The starting design is a 93-residue minibinder with both helices and strand in its fold, and it finds no settled way to sit on its target, the DNA/RNA-binding protein Alba-like domain-containing protein from Thermofilum. All complexes described here are computer models, and all outcomes are predictions drawn from them, not measurements.

Target sequence: MVVALSSRDKDVIIIGEKSPGSYALEVLHRFRSGGKRIVLKAYGHNISKAAYVAETLRRVTGGKAAYCRIALNSEELGEETEEKCVPTIEIEMLYEG

Starting binder sequence: SELSKSEIERFGLLLFVGLTFLPKGLSAEFDAKTGTLTIGGQRVVVSEDDMREFLEQFREARRRADAEDEDDEEDLRKVASNFIDRLLARLRQ

Predicted complex (target, then binder):
């Protein structure tokens, strides 16, 4: 599979099957490298993991990583015959460090 | 009349984790800076008292379910659903 990612995708982390700690560490590395904004995006059963990652980041940074926008939506991700809509979350965080 | 930054952030996170179990077709967004909640295209200002009540109800629900076999997401879903139902009921008037 060829992945053609733009520079805009750098701000989005899609929460999947990795551990919450792995995602938190990846975000912390981005913040330490000068990043100021990240969006955690998750689908279905991964939504609670995304919330856990965001809370972990808020705690370990002493509040320097903070939620500025939280959105819940529905997206059509499955095939027409099985899954028409899946709940999604986007947690936008800003880093003031 | 200000909630702490931590309390506002906790409110938003807990509410939206609870909302993941609402019927499909609903969208919602919370802006922590303005305290503005949008549900299904309707804008609802969530007062400081509303946020405190939500956080207190969740804390009380957790205390009643004080057991190691409890499902944390189930408690959160119930509190969030009741909270949204009350807000939407106010808008129907």

The first step, E9V/E29Q/A32K, scores below the starting design. It removes negative charges from the binder's first helix and first strand and adds a positive one in the loop after that strand. Neither version can be placed reliably on the target, so there are no contacts to explain the difference. The starting design remains the running best.

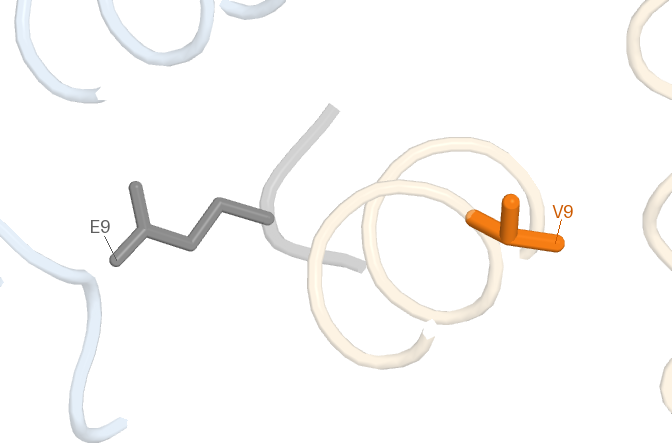
The E9V site, with the old binder laid onto the new pose and no target residue near enough to draw; close-ups show old side chains in gray, new ones in orange and target residues in blue. Only one of the repeated predictions is pictured each time, with dashes for its possible hydrogen bonds; the text follows the consensus of the predictions, so the two can differ.

F16I/E29V comes out far ahead in the prediction, and the binder now takes up a definite position. Its Ile16, in the first helix, nestles against Ile70, Leu72 and Ile89 on the target's strands, while its Val29, in the first strand, lies against target Arg69 and Ala71. Isoleucine may fit that aliphatic cluster better than a broad aromatic ring, and valine is both nonpolar and well suited to a strand. The credit cannot be divided between them, and both mutations enter the running best.

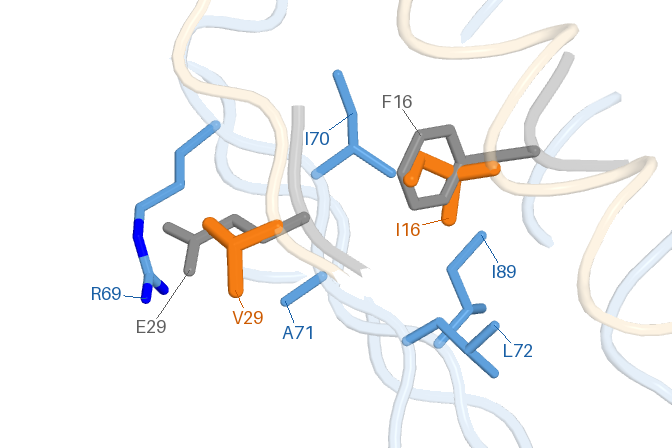
F16I and E29V with target Arg69, Ile70, Ala71, Leu72 and Ile89.

The next step, A28L/R63A, is predicted to be very harmful. Binder Ala28 shares a backbone hydrogen bond with target Leu72, whereas Arg63, in the binder's second helix, has no lasting contact with the target. After the two mutations, the binder's placement becomes uncertain. Leucine could disturb the strand pairing, or the loss of arginine could affect the binder's own fold, but this step cannot tell the two apart.

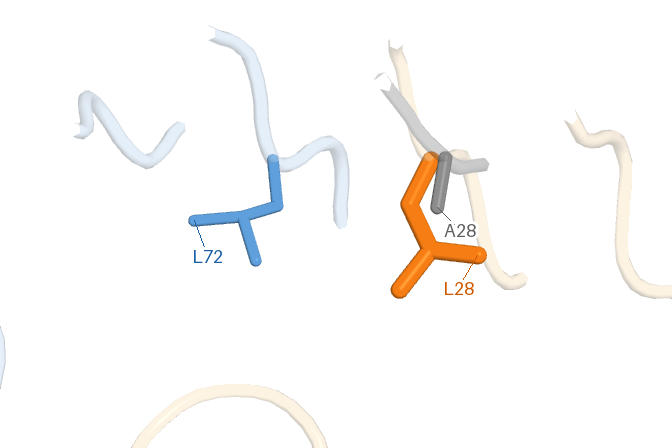
A28L beside target Leu72.

L13A/L26M/V29A scores far below the running best, and no dependable complex emerges. Beforehand, binder Leu13 reaches from the first helix to target Ala51, Glu55, Tyr67 and Ile91. The binder's loop residue Leu26 leans on target Leu72, and its Val29 covers target Arg69 and Ala71. Trimming two of these side chains to alanine probably gives up too much nonpolar contact, though the flexible methionine may also play a part.

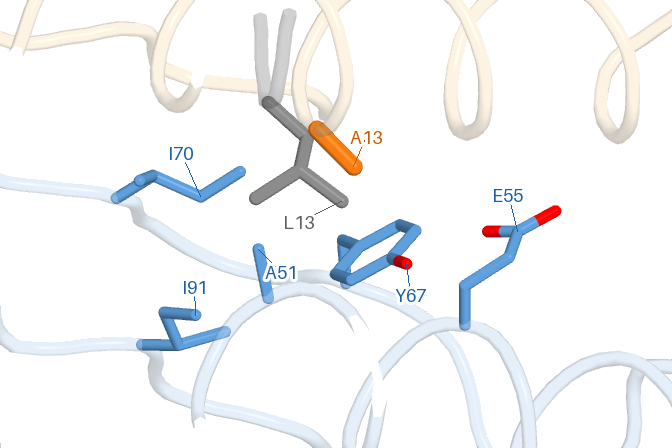
L13A among target Ala51, Glu55, Tyr67, Ile70 and Ile91.

The single mutation R10I is predicted to be helpful. Arg10, in the binder's first helix, only grazes target Tyr67, while the isoleucine rests against Arg58 on a target helix. A plausible reading is that this removes a positive charge from the neighborhood of another and offers a nonpolar partner to the hydrocarbon stem of Arg58. Nearby, binder Glu9 gains a hydrogen bond to the backbone of target Tyr67, and binder Leu13 loses touch with target Glu55. R10I is carried forward.

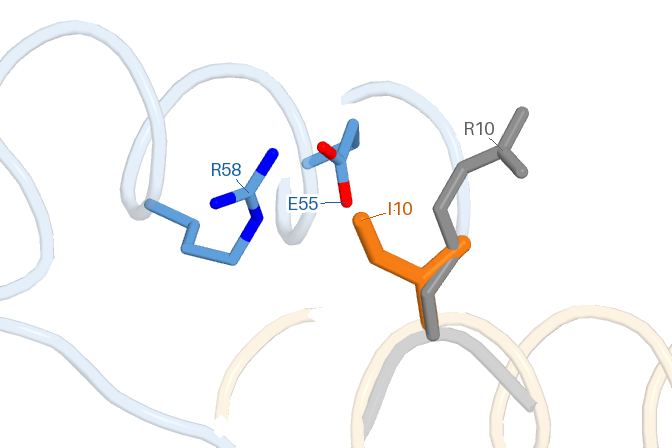
R10I with target Glu55 and Arg58.

With T20S/L26I/A32V, the design comes out ahead in the prediction. In the binder's first helix, Ser20 meets target Ile47 and Leu72 just as threonine does. Binder Ile26 trades leucine's firmer contact with target Leu72 for a light brush along Leu72, Asn73 and Ser74. Binder Val32 keeps alanine's backbone hydrogen bond and contact with target Cys68 and also reaches Tyr67. That added surface is a possible source of the gain, but no mutation is tested alone. All three join the running best.

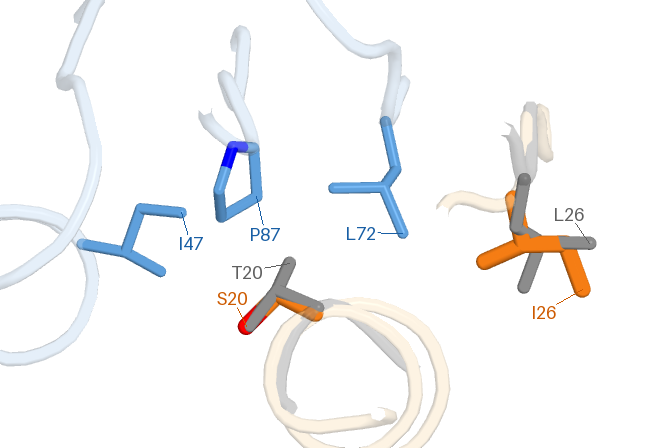
T20S and L26I near target Ile47, Leu72 and Pro87.

I16F/V29E/K33D falls far behind in the prediction, leaving the binder without a clear seat. Two of these mutations restore starting residues, giving up the fit of binder Ile16 against target Ile70, Leu72 and Ile89 and of binder Val29 against target Arg69 and Ala71. This agrees with the earlier gain from that pair. The charge reversal at binder Lys33, a loop residue that just skims target Cys68, may add to the loss.

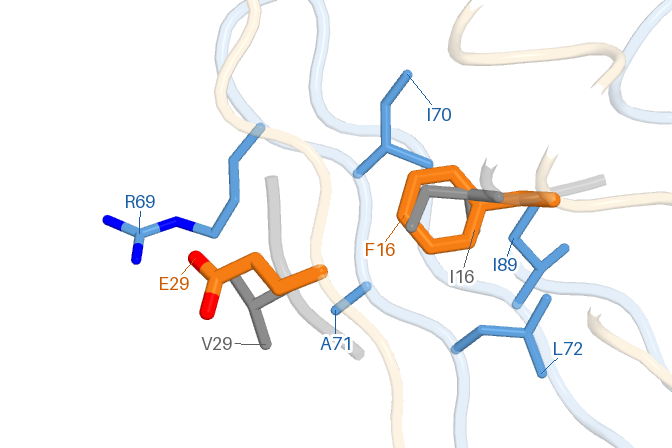
I16F and V29E with target Arg69, Ile70, Ala71, Leu72 and Ile89.

A28L/D69G scores below the running best. Binder residue 28 keeps its backbone hydrogen bond with target Leu72, so leucine is compatible with the strand pairing here. Binder residue 69 lies in a loop and has no persistent target contact as either aspartate or glycine. A hydrogen bond from Glu73, in the binder's third helix, to target Ser48 disappears. Glycine might loosen the loop leading to that helix, but the contacts do not settle the cause.

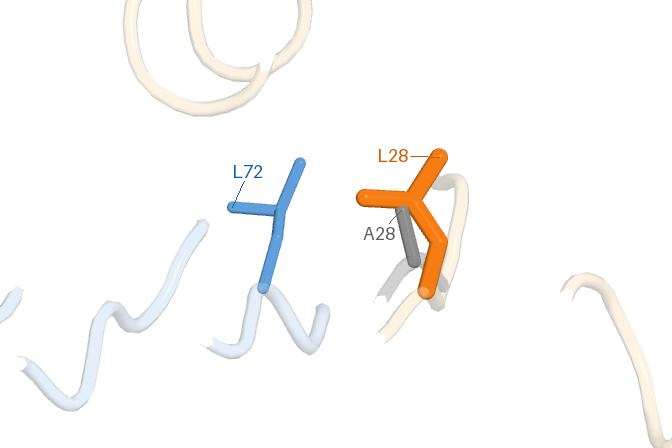
The A28L site and target Leu72.

The step I16M/D31A is predicted to be harmless, though it brings no gain and is not kept. Binder Met16 holds on to target Ile70 but lets go of Leu72 and Ile89, and binder residue 31, in the first strand, stays at the fringe of target Cys68. Position 16 thus seems to accept another nonaromatic, hydrophobic side chain. The bond between binder Glu73 and target Ser48 is lost here too, which suggests that it is dispensable.

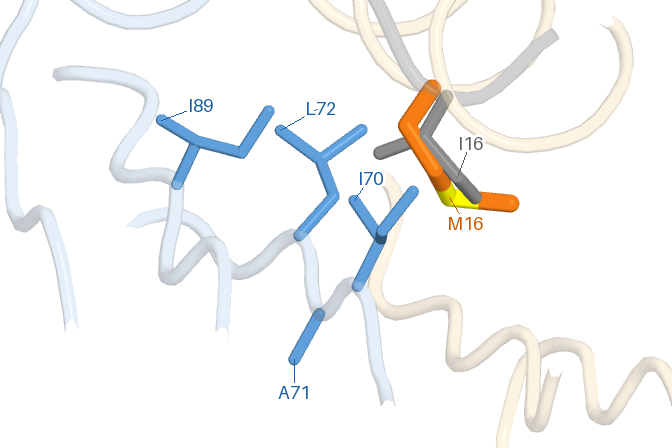
I16M with target Ile70, Ala71, Leu72 and Ile89.

On its own, E9L is predicted to be severely harmful. Binder Glu9 lies against target Tyr67 and hydrogen-bonds to its backbone, and with leucine there the model no longer places the binder with any certainty. Leucine supplies nonpolar surface, but its side chain cannot accept a hydrogen bond. The loss belongs to this one mutation, and the likely reason is that the carboxylate anchors the helix to the target's strand.

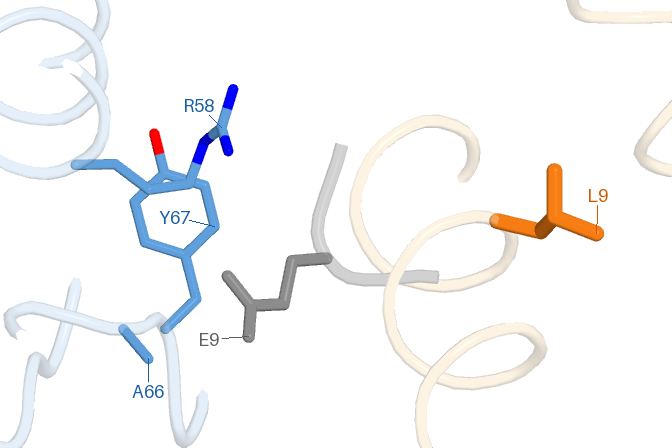
E9L, with the variant laid onto the earlier design's pose, beside target Arg58, Ala66 and Tyr67.

E9D/F21R/I26V scores far below the running best, and the complex loses its definition. Aspartate keeps the charge of binder Glu9 but is one carbon shorter, so it may not reach the backbone of target Tyr67. The other two binder residues start with only marginal contacts, Phe21 with target Ser48 and Ile26 with target Leu72 through Ser74. They may still support the binder's fold, so E9D cannot take all the blame.

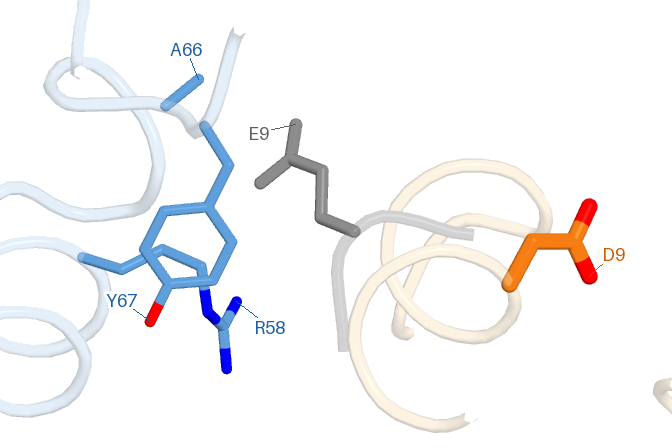
E9D, with the variant laid onto the earlier design's pose, near target Arg58, Ala66 and Tyr67.

The prediction puts G12A/L19V/V29T far behind, with no trustworthy docking. In the running best, Gly12 and Leu19 of the binder's first helix make glancing contact with target Ile70 and Leu72, respectively, and binder Val29 sits against target Arg69 and Ala71. Threonine has roughly valine's shape but brings a hydroxyl into that contact, and a methyl group at position 12 could crowd the helix where it passes the target. Neither explanation is tested separately.

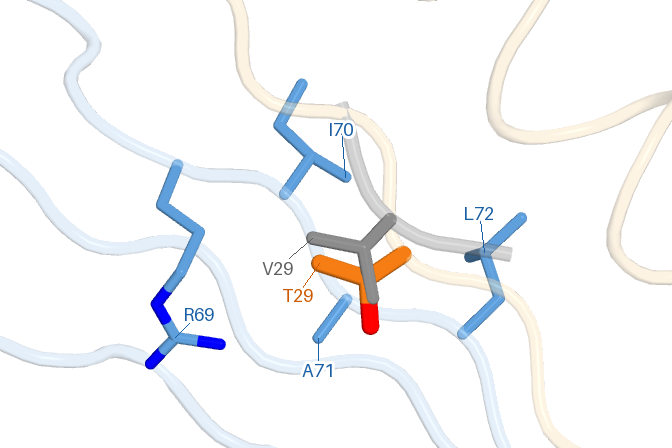
V29T with target Arg69, Ile70, Ala71 and Leu72.

D31E/V32A scores about level with the running best, which stays as it is. Where binder Asp31 hardly meets target Cys68, the longer Glu31 forms a salt bridge with target Arg69. Binder Ala32 loses valine's contact with target Tyr67 but retains both the backbone hydrogen bond and the contact with Cys68. The gain and the loss may cancel, or both may be small, as is often true of a salt bridge exposed to water.

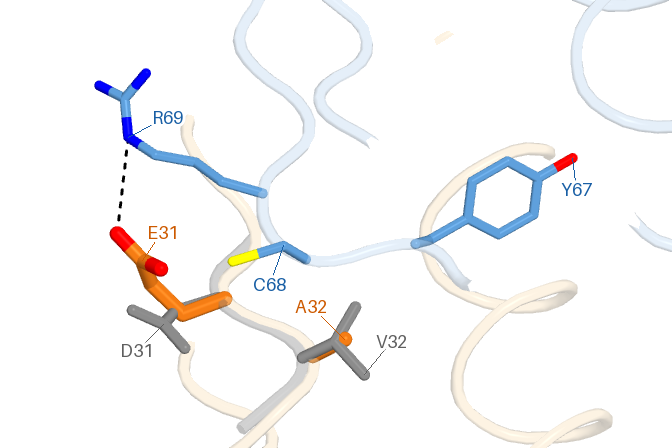
V32A and D31E with target Tyr67, Cys68 and Arg69.

A28F is predicted to be harmless but no improvement, and it is not carried forward. Binder Phe28 preserves the backbone hydrogen bond with target Leu72 and adds packing against that residue. Meanwhile, the hydrogen bonds from binder Ser27 to target Asn73 and from binder Glu73 to target Ser48 are lost. Since a large ring is tolerated, bulk at position 28 is a poor explanation for the two steps containing A28L.

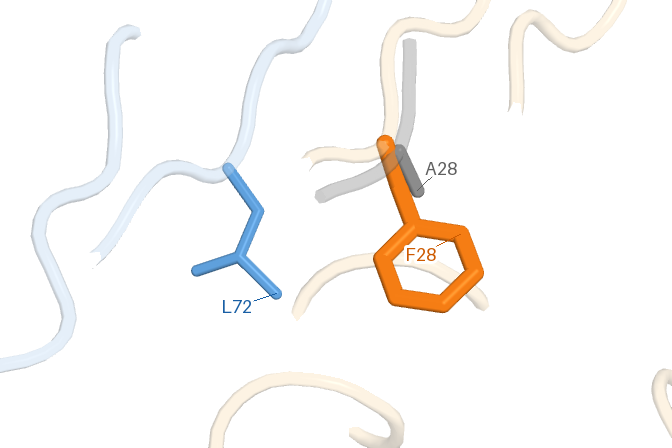
A28F beside target Leu72.

L13Y/F30Q/K33L comes out far behind in the prediction, and the binder's position is no longer resolved. Binder Leu13 fits among target Ala51, Tyr67 and Ile70, a space that may be too tight for tyrosine. Binder Phe30 pairs with target Ile70 through its backbone, which glutamine could also do, so any cost there may come from weaker packing within the binder. Binder Lys33 has only faint contact with target Cys68 to lose. The three effects cannot be separated.

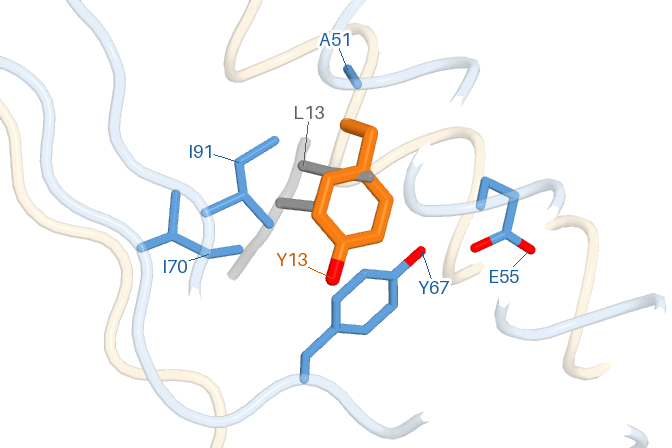
L13Y among target Ala51, Glu55, Tyr67, Ile70 and Ile91.

E9F/D31Y/V32M is predicted to be very harmful and yields no convincing arrangement of the two proteins. Phenylalanine cannot reproduce the hydrogen bond from binder Glu9 to target Tyr67, which may be explanation enough given E9L. The larger residues replacing binder Asp31, at the edge of target Cys68, and binder Val32, against target Tyr67 and Cys68, could also crowd this end of the interface.

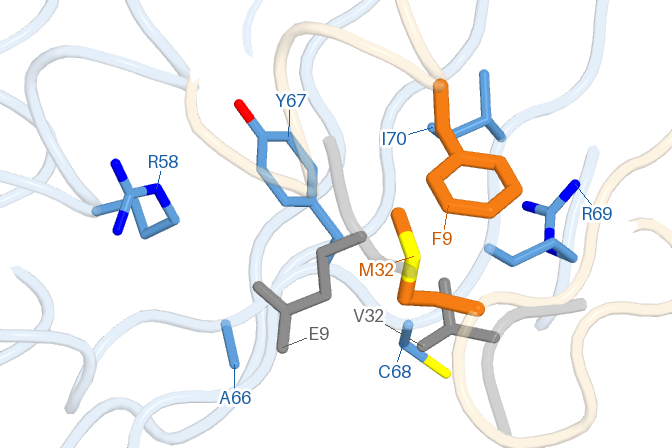
V32M and E9F with target Arg58, Ala66, Tyr67, Cys68, Arg69 and Ile70.

The best design overall carries R10I/F16I/T20S/L26I/E29V/A32V. It scores far above the starting design, and its interface is predicted with confidence.

Final binder sequence: SELSKSEIEIFGLLLIVGLSFLPKGISAVFDVKTGTLTIGGQRVVVSEDDMREFLEQFREARRRADAEDEDDEEDLRKVASNFIDRLLARLRQ

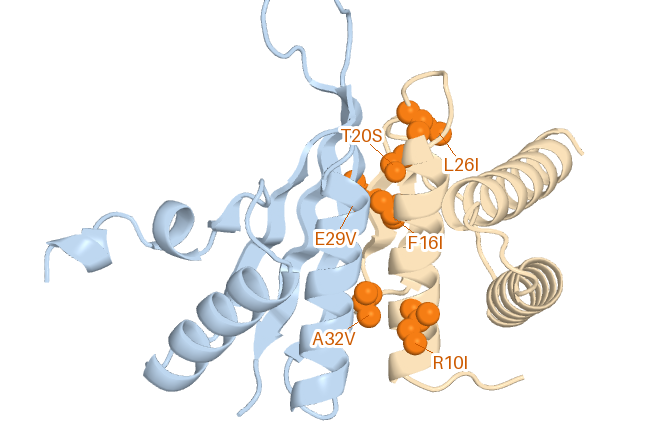
The whole final complex, with the target in pale blue, the binder in pale orange and the side chains that differ from the start as orange spheres.

Against this target, the predictions favor a binder that pairs a strand with the target's own and lays a helix over the adjoining nonpolar surface. The backbones of binder residues 28, 30 and 32 bond to target Leu72, Ile70 and Cys68, respectively. Along that stretch, valine is favored at binder position 29, facing target Arg69 and Ala71, and Phe30 is safest retained. Position 28 accepts alanine or phenylalanine, position 32 accepts valine or alanine, and position 31 accepts aspartate, glutamate or alanine in the combinations tried.

On the binder's helix, the predictions favor glutamate at 9 to reach the backbone of target Tyr67, and isoleucine over arginine at 10, beside target Arg58. These two preferences rest on single mutations and are the best supported. The nonpolar center appears to suit leucine at binder position 13 and isoleucine or methionine at 16, with binder Val17 and a small residue at 20 covering target Ile47.

The clearest thing to avoid is a nonpolar replacement for binder Glu9. On the weaker evidence of combined mutations, the predictions also disfavor aspartate at 9, alanine or tyrosine at 13, phenylalanine at 16, and a smaller, polar or charged residue at 29. The outlying hydrogen bonds to target Ser48 and Asn73 can be lost at little predicted cost, so they take second place to the paired strand, the aliphatic center and the glutamate anchor.